User: What surface of the target, a CSD domain-containing protein, does this nanobody cover?

Target: MMEGTVKWFNIKKGYGFITGDDGEDYFVHYTAIKDQAFVHDNDRVSFDTAQTERGKQAQNVVPLGD

Starting nanobody: QVQLVESGGGLVQAGDSLRLSCAASGRTSSIGIMGWFRQAPGKERERVASILLEGDTTDYADSVKGRFTISRDNAKRTLYLQMNTLKPEDTAVYYCAAQAEDSSDYWGQGTQVTVSS

Folding the sequences together gives this model.
Amino acid sequence: MMEGTVKWFNIKKGYGFITGDDGEDYFVHYTAIKDQAFVHDNDRVSFDTAQTERGKQAQNVVPLGD
Amino acid sequence: QVQLVESGGGLVQAGDSLRLSCAASGRTSSIGIMGWFRQAPGKERERVASILLEGDTTDYADSVKGRFTISRDNAKRTLYLQMNTLKPEDTAVYYCAAQAEDSSDYWGQGTQVTVSS
């Protein structure tokens, strides 16, 4: 479990990147966002990290906030 | 502005099918992602299914895979949720939702689906 900030999210393409609090960028596909809402640029999020053949990815992305 | 209006909810018995519709109006060309969400009493709202309009890529919650199908009719600007083999656990208010390029999220008013055993 890591926290980070949505760097950008392209709504038409359905993907973007999260900058983790470790300073690394993690790819996020819209299907990895958990069930509560859409994400927006600069949202704070929590997420699980994964290493894939295409690079670092975010999974189980949850917006942090009330 | 985008307006979303759901219809098709109702009271059905377990095993029945039901099809929800969501009519989109207004500045719909900016929409990139649409979906169906549901909220049962005492539970948090959860995503049921979503569709990325570019390429019609779909995604489903595990609890509905194989039973529910999201689809759309772009000419009519209508989103559908075909719900087959309904279970009492599917009882909830179902919401149509859309995310648009202007960073706005749009939500319908909700339609009640009740599945009795």
């Amino acid at each position: 479990m890591m926290e980070g900030t949505v760097k950008w999210f392209n709504i038409k393409k359905g993907y973007g990147f999260i900058t983790g609090d470790d300073g690394e960028d993690y790819f996020v596909h819209y299907t990895a966002i958990k069930d509560q809402a859409f994400v927006h640029d600069n949202d704070r999020v929590s997420f699980d990290t994964a290493q894939t053949e295409r690079g670092k990815q975010a999974q189980n992305v949850v917006p942090l906030g009330d | 502005q985008v307006q979303l209006v759901e219809s098709g909810g109702g009271l059905v018995q377990a095993g029945d099918s039901l099809r929800l519709s969501c009519a989109a109006s207004g500045r719909t060309s900016s929409i990139g992602i649409m979906g169906w969400f549901r909220q049962a009493p005492g539970k948090e709202r959860e995503r049921v299914a979503s569709i990325l309009l570019e390429g019609d890529t779909t995604d489903y919650a595990d609890s509905v895979k194989g039973r529910f199908t999201i689809s759309r009719d772009n000419a009519k600007r209508t989103l559908y949720l075909q719900m087959n083999t309904l279970k009492p656990e599917d009882t909830a208010v179902y919401y149509c939702a859309a995310q648009a390029e202007d960073s706005s999220d749009y939500w319908g008013q909700g339609t009640q689906v009740t599945v009795s055993s």

Model: It covers a hydrophobic patch formed by the target's Phe9, Ile11, Tyr30 and Phe38, bordered by Lys12, Lys13, Asp35 and His40. Numbering runs sequentially along each chain, without an antibody scheme. All structures and outcomes here are computed predictions, with no binding measurements behind them.

User: Does a nanobody with Gly32 to Pro, Ile51 to Pro and Gln99 to Arg lose affinity?

Model: Yes, predicted affinity falls sharply. Gln99 in CDR3 originally packs against the target's Ile11 and Phe38 and hydrogen-bonds to its Val39 backbone, while Gly32 and Ile51 only graze the surface. The variant cannot be placed reliably, and no single mutation can be blamed.

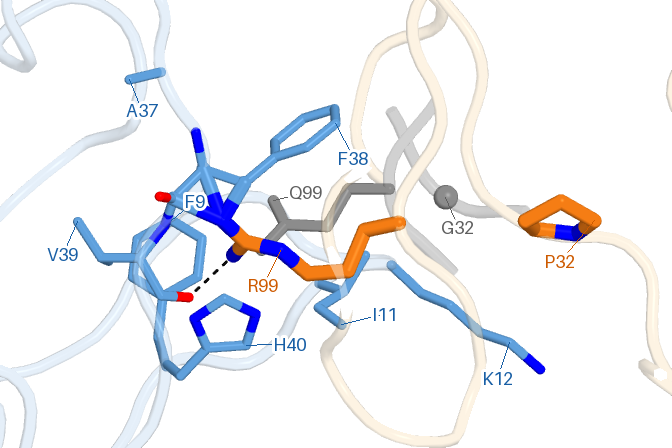
Gln99 to Arg and Gly32 to Pro, with old side chains gray, new ones orange, and target residues including Ile11, Lys12 and Phe38 blue. The close-ups each come from a single predicted structure, whose polar contacts are dashed; the text goes by what most predictions agree on, which may be fewer bonds.

User: Is Ile33 to Phe likely to strengthen binding?

Model: No, it is predicted to weaken it greatly. Ile33 in CDR1 nestles against the target's Phe9, Tyr30 and Phe38. Phenylalanine gives no dependable pose, perhaps because another ring cannot fit among those three.

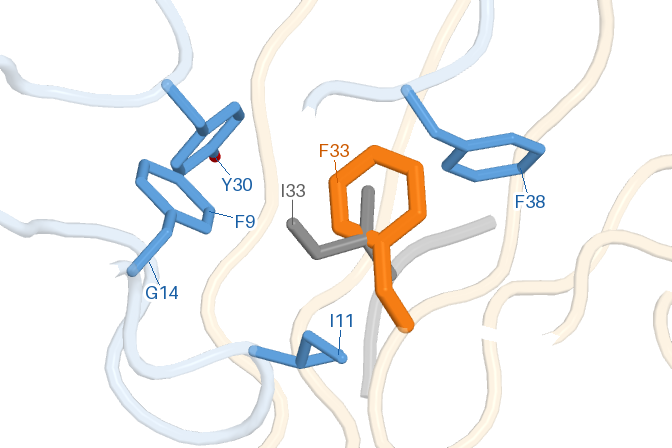
Ile33 to Phe, near target Phe9, Tyr30 and Phe38.

User: Tell me whether Asp105 to Gln affects binding.

Model: It seems to: modelled binding weakens severely. Asp105 in CDR3 rests on the target's Phe38 and hydrogen-bonds to its His40. With neutral glutamine the docking becomes uncertain, suggesting that the histidine prefers a carboxylate partner.

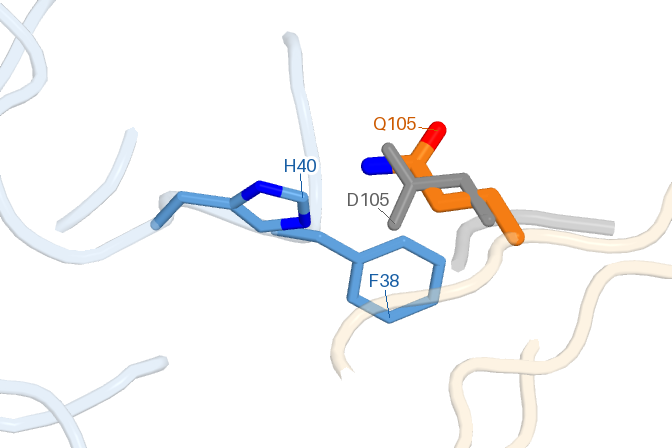
Asp105 to Gln, near target Phe38 and His40.

User: Does Gly32 to Phe weaken binding?

Model: Yes, drastically, in the prediction. Gly32 in CDR1 lightly brushes the target's Ile11 and Lys12. The variant has no settled pose, and a bulky ring may simply lack room there.

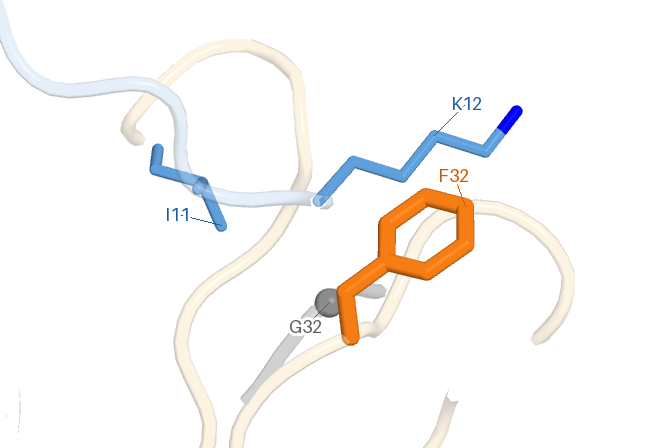
Gly32 to Phe, near target Ile11 and Lys12.

User: Is the Leu52 to Phe variant a poorer binder than the current lead?

Model: Yes, it is predicted to be poorer. Leu52 in CDR2 lies against the target's Lys13, Gly14 and Tyr30. A flat ring may suit that space less well, though the variant's placement is too uncertain to show how.

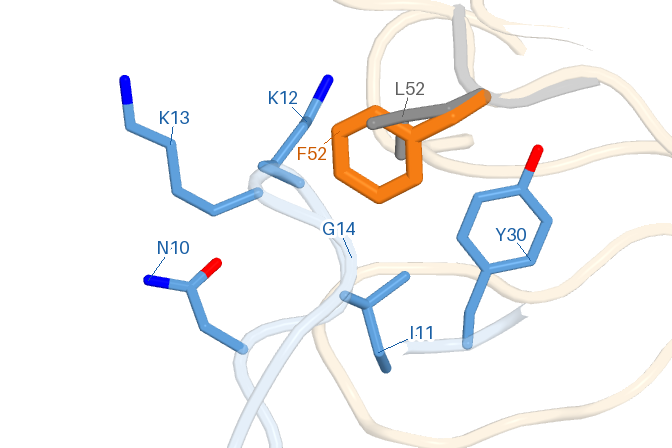
Leu52 to Phe, laid onto the earlier design's pose, near target Lys13, Gly14 and Tyr30.

User: What happens with Ser50 to Asn, Leu52 to Gly and Asp105 to Asn?

Model: Predicted binding decreases steeply, and no reliable pose emerges. Ser50 only skims the target's Tyr30, but the other mutations remove the leucine covering that ring and the charge beside target His40. Either loss could matter. The starting design remains the current lead.

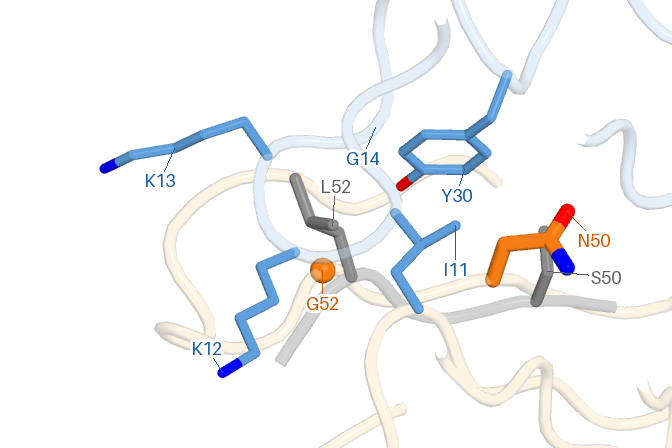
Leu52 to Gly and Ser50 to Asn, near target Lys13, Gly14 and Tyr30.

User: Does the Ile33 to Leu variant lose affinity?

Model: Yes, computed affinity is lower, and the pose is unresolved. Leucine matches isoleucine in size but branches farther from the backbone. Together with the phenylalanine result, this suggests that the target's aromatic cluster selects for shape as well as hydrophobicity.

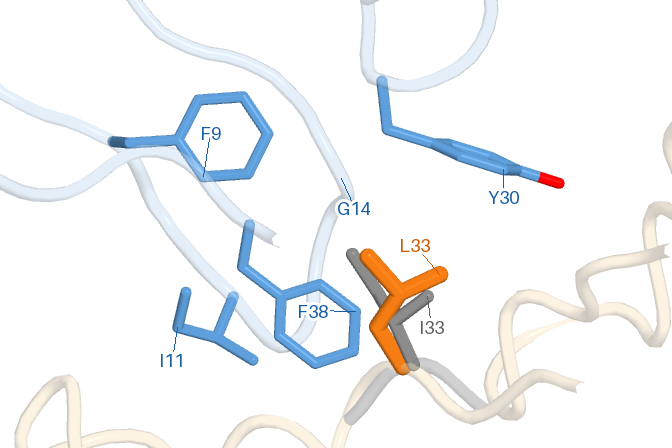
Ile33 to Leu, near target Phe9, Tyr30 and Phe38.

User: Is Ser103 to Gln likely to strengthen binding?

Model: Yes, stronger binding is predicted. Ser103 in CDR3 hardly reaches the target's Ile11 and His40. Glutamine packs against target His40 and Asp41, hydrogen-bonding to the Asp41 side chain and the backbones of Phe9 and Asp41. Its longer reach and amide tip probably explain the gain. Elsewhere, nanobody Ile33 gains packing with target Ile11, while nanobody Ile31 loses its backbone hydrogen bond to target Lys12. This variant becomes the current lead.

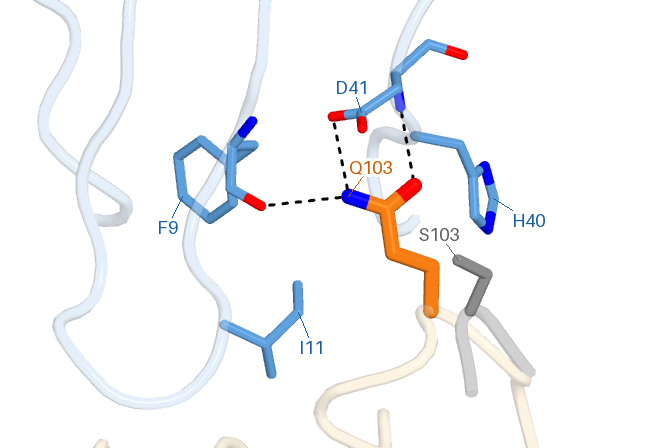
Ser103 to Gln, near target Phe9, Ile11, His40 and Asp41.

User: Tell me whether Ile31 to Glu affects binding.

Model: It seems to: predicted binding weakens. Ile31 in CDR1 now just grazes the target's Lys12, and glutamate finds no lasting partner despite the nearby positive charge. The harm may be indirect, since nanobody Ser29 loses its hydrogen bond to that lysine, and nanobody Glu54 and Gln103 lose packing against target Lys13 and Asp41, respectively.

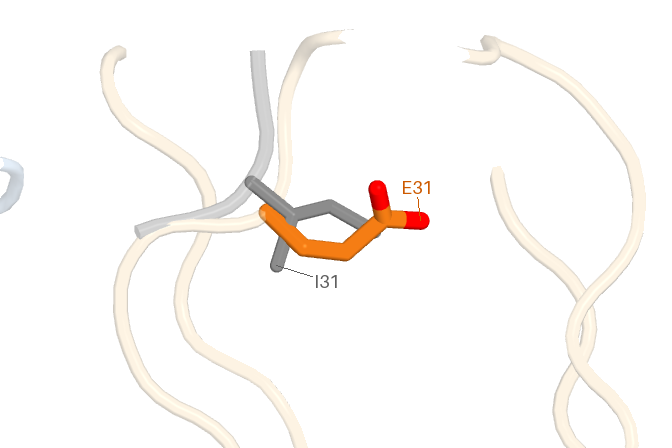
Ile31 to Glu, with no target residue close enough to draw.

User: Do Ser29 to Asn, Ala97 to Leu and Gln99 to Asn together weaken binding?

Model: Yes, a large drop is predicted. Position 29 keeps its backbone hydrogen bond to the target's Lys12, and Leu97 touches target Ala37 as well as Phe38. The shorter Asn99 retains its packing but loses the bond to the target's Val39 backbone, while nanobody Gln103 loses its bonds to the target's Phe9 backbone and Asp41 side chain. These losses may outweigh the contacts gained, though the mutations' effects cannot be separated.

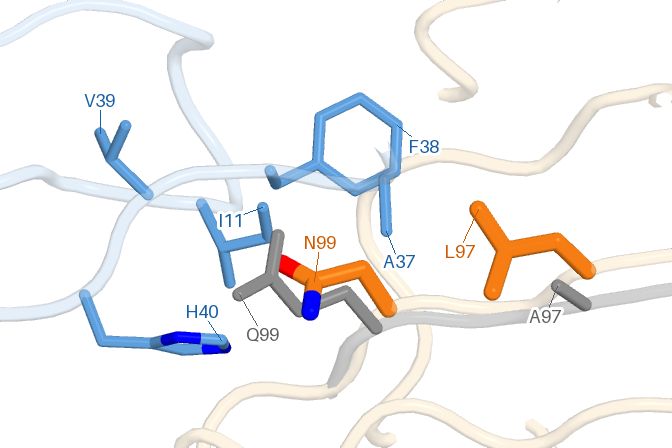
Gln99 to Asn and Ala97 to Leu, near target Ile11, Ala37, Phe38 and Val39.

User: Is the Asp59 to Thr variant a poorer binder than the current lead?

Model: No, it is predicted to be a better one. Asp59 in CDR2 packs only against the target's Thr31, whereas threonine also meets its Tyr30. A neutral side chain with a methyl group plausibly suits that ring better than a carboxylate. Thr59 joins Gln103 in the current lead.

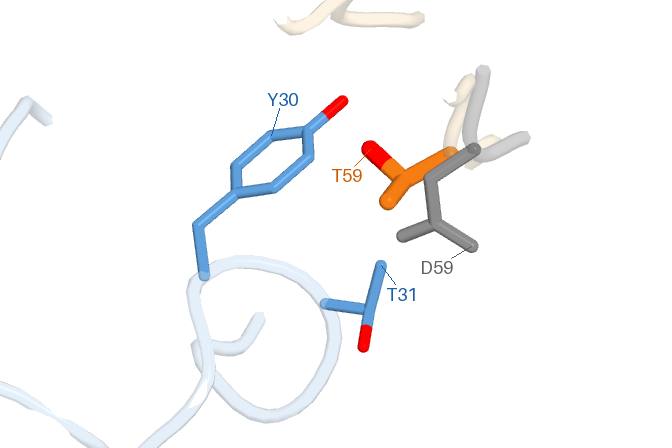
Asp59 to Thr, near target Tyr30 and Thr31.

User: What happens to binding with Leu52 to Met?

Model: It is expected to decrease. Methionine touches the same target residues, Lys13, Gly14 and Tyr30, so the contacts do not explain the loss. Its more flexible chain may cost more to hold still.

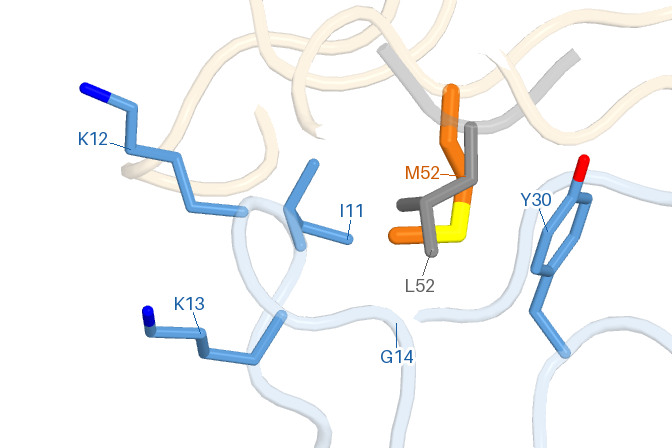
Leu52 to Met, near target Lys13, Gly14 and Tyr30.

User: Does the variant with Leu52 to Val, Thr59 to Asn and Gln99 to Met lose affinity?

Model: Yes, modelled affinity drops heavily, leaving no trustworthy pose. Valine and asparagine alter two contacts with the target's Tyr30, and methionine lacks glutamine's amide for bonding to the target's Val39 backbone. This round cannot tell which matters most.

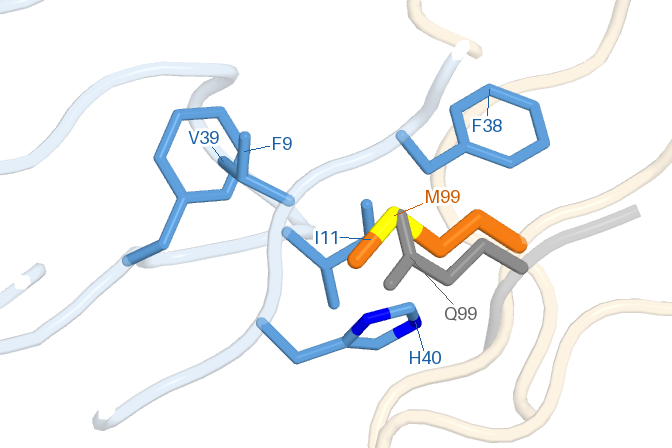
Gln99 to Met, near target Ile11, Phe38 and Val39.

User: Are Thr57 to Ile, Thr58 to Lys and Asp105 to Glu likely to strengthen binding?

Model: Yes, the prediction improves, and all three enter the current lead. In CDR2, position 57 still brushes the target's Tyr30 and Thr31, and now its His29, while position 58 makes no stable contact either way. Glu105 keeps the negative charge, the packing against target Phe38 and the hydrogen bond to target His40, although it no longer packs against that histidine. These contacts neither explain the gain nor single out a mutation.

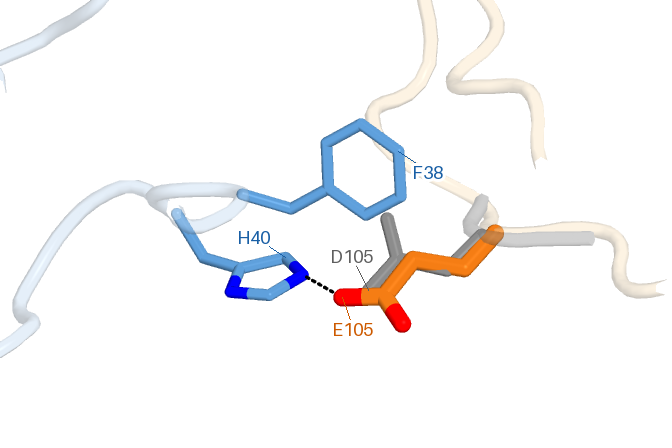
Asp105 to Glu, near target Phe38 and His40.

User: Tell me whether Gly32 to Pro alone affects binding.

Model: It doesn't appear to: predicted binding is about the same, so glycine stays. Proline packs against the target's Ile11 and Lys12, which glycine only skims. That may be offset by nanobody Ser29 losing its hydrogen bond to target Lys12, and nanobody Leu52 its packing against target Lys13.

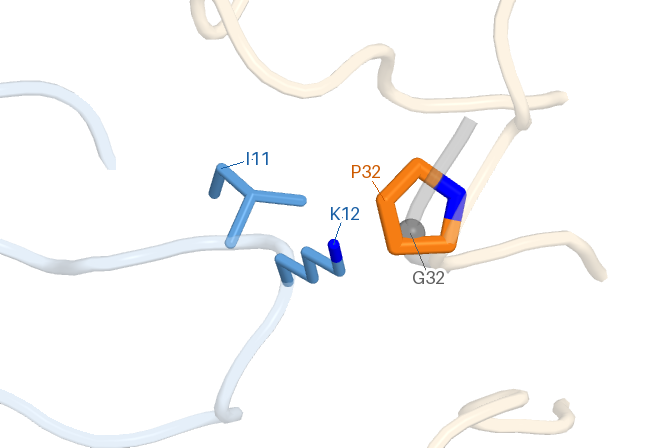
Gly32 to Pro, near target Ile11 and Lys12.

User: Do Ser29 to His, Ser30 to Ala and Gly32 to Val weaken binding?

Model: Yes, by a large predicted margin. Val32 gains packing against the target's Ile11 and Lys12, but positions 29 and 30 lose their respective hydrogen bond and light contact with that lysine. Nanobody Leu52 also slips off target Lys13. Proline makes a similar trade harmlessly, so contacts explain this round only partly.

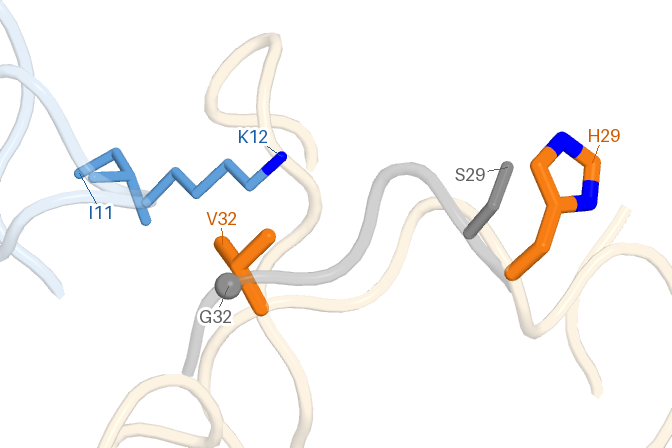
Gly32 to Val and Ser29 to His, near target Ile11 and Lys12.

User: Is the Gln103 to Leu variant a poorer binder than the current lead?

Model: Yes, it is predicted to be far poorer. Leucine packs against the target's Ile11, His40 and Asp41 but cannot make glutamine's hydrogen bonds to target Phe9 and Asp41. With serine also inferior, this site appears to need both reach and a polar tip.

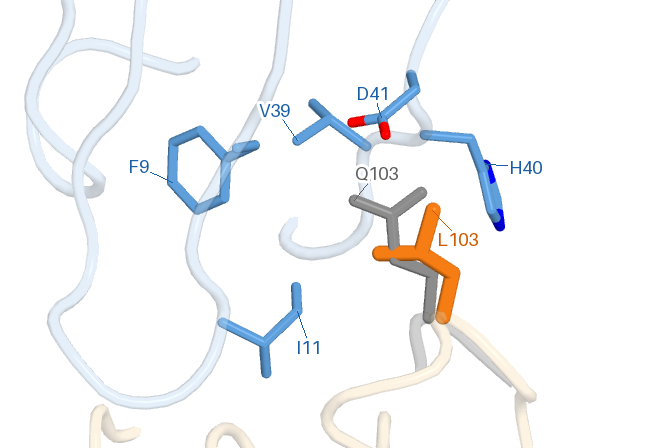
Gln103 to Leu, near target Phe9, Ile11, His40 and Asp41.

User: Which design comes out best overall?

Model: The one carrying Thr57 to Ile, Thr58 to Lys, Asp59 to Thr, Ser103 to Gln and Asp105 to Glu. It is predicted to bind far better than the start, with moderate confidence in the interface.

Final nanobody: QVQLVESGGGLVQAGDSLRLSCAASGRTSSIGIMGWFRQAPGKERERVASILLEGDIKTYADSVKGRFTISRDNAKRTLYLQMNTLKPEDTAVYYCAAQAEDQSEYWGQGTQVTVSS

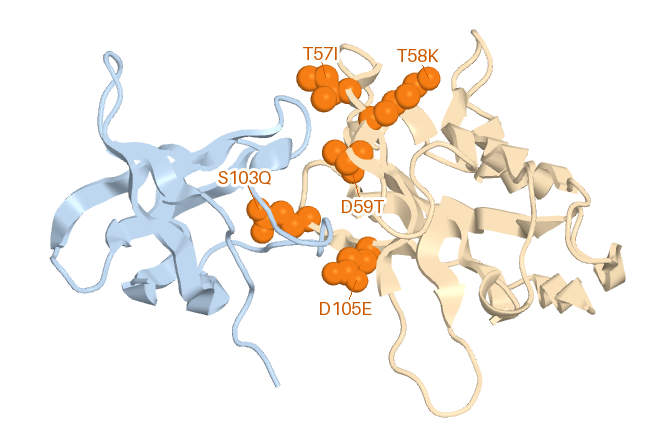
The final complex, with the target pale blue, the nanobody pale orange and side chains that differ from the start as orange spheres.

User: What does this target want from a binder?

Model: The predictions favor closely fitted aliphatic side chains on the hydrophobic patch: Ile33 against the target's Ile11 and Tyr30, and Leu52 against its Lys13, Gly14 and Tyr30, with a small, neutral Thr59 alongside. Nanobody Phe37, Ala97 and Trp107 surround the target's Phe38.

In CDR3 they favor hydrogen bonding, most clearly from Gln103 to the target's Phe9 and Asp41, and from an acidic residue at 105 to its His40. Gln99 also seems worth keeping for its bond to the target's Val39 backbone, though it changes only alongside other mutations.

They argue against phenylalanine at nanobody positions 32, 33 and 52, even conservative swaps at 33 and 52, glutamate at 31, and removing the amide at 103 or the charge at 105.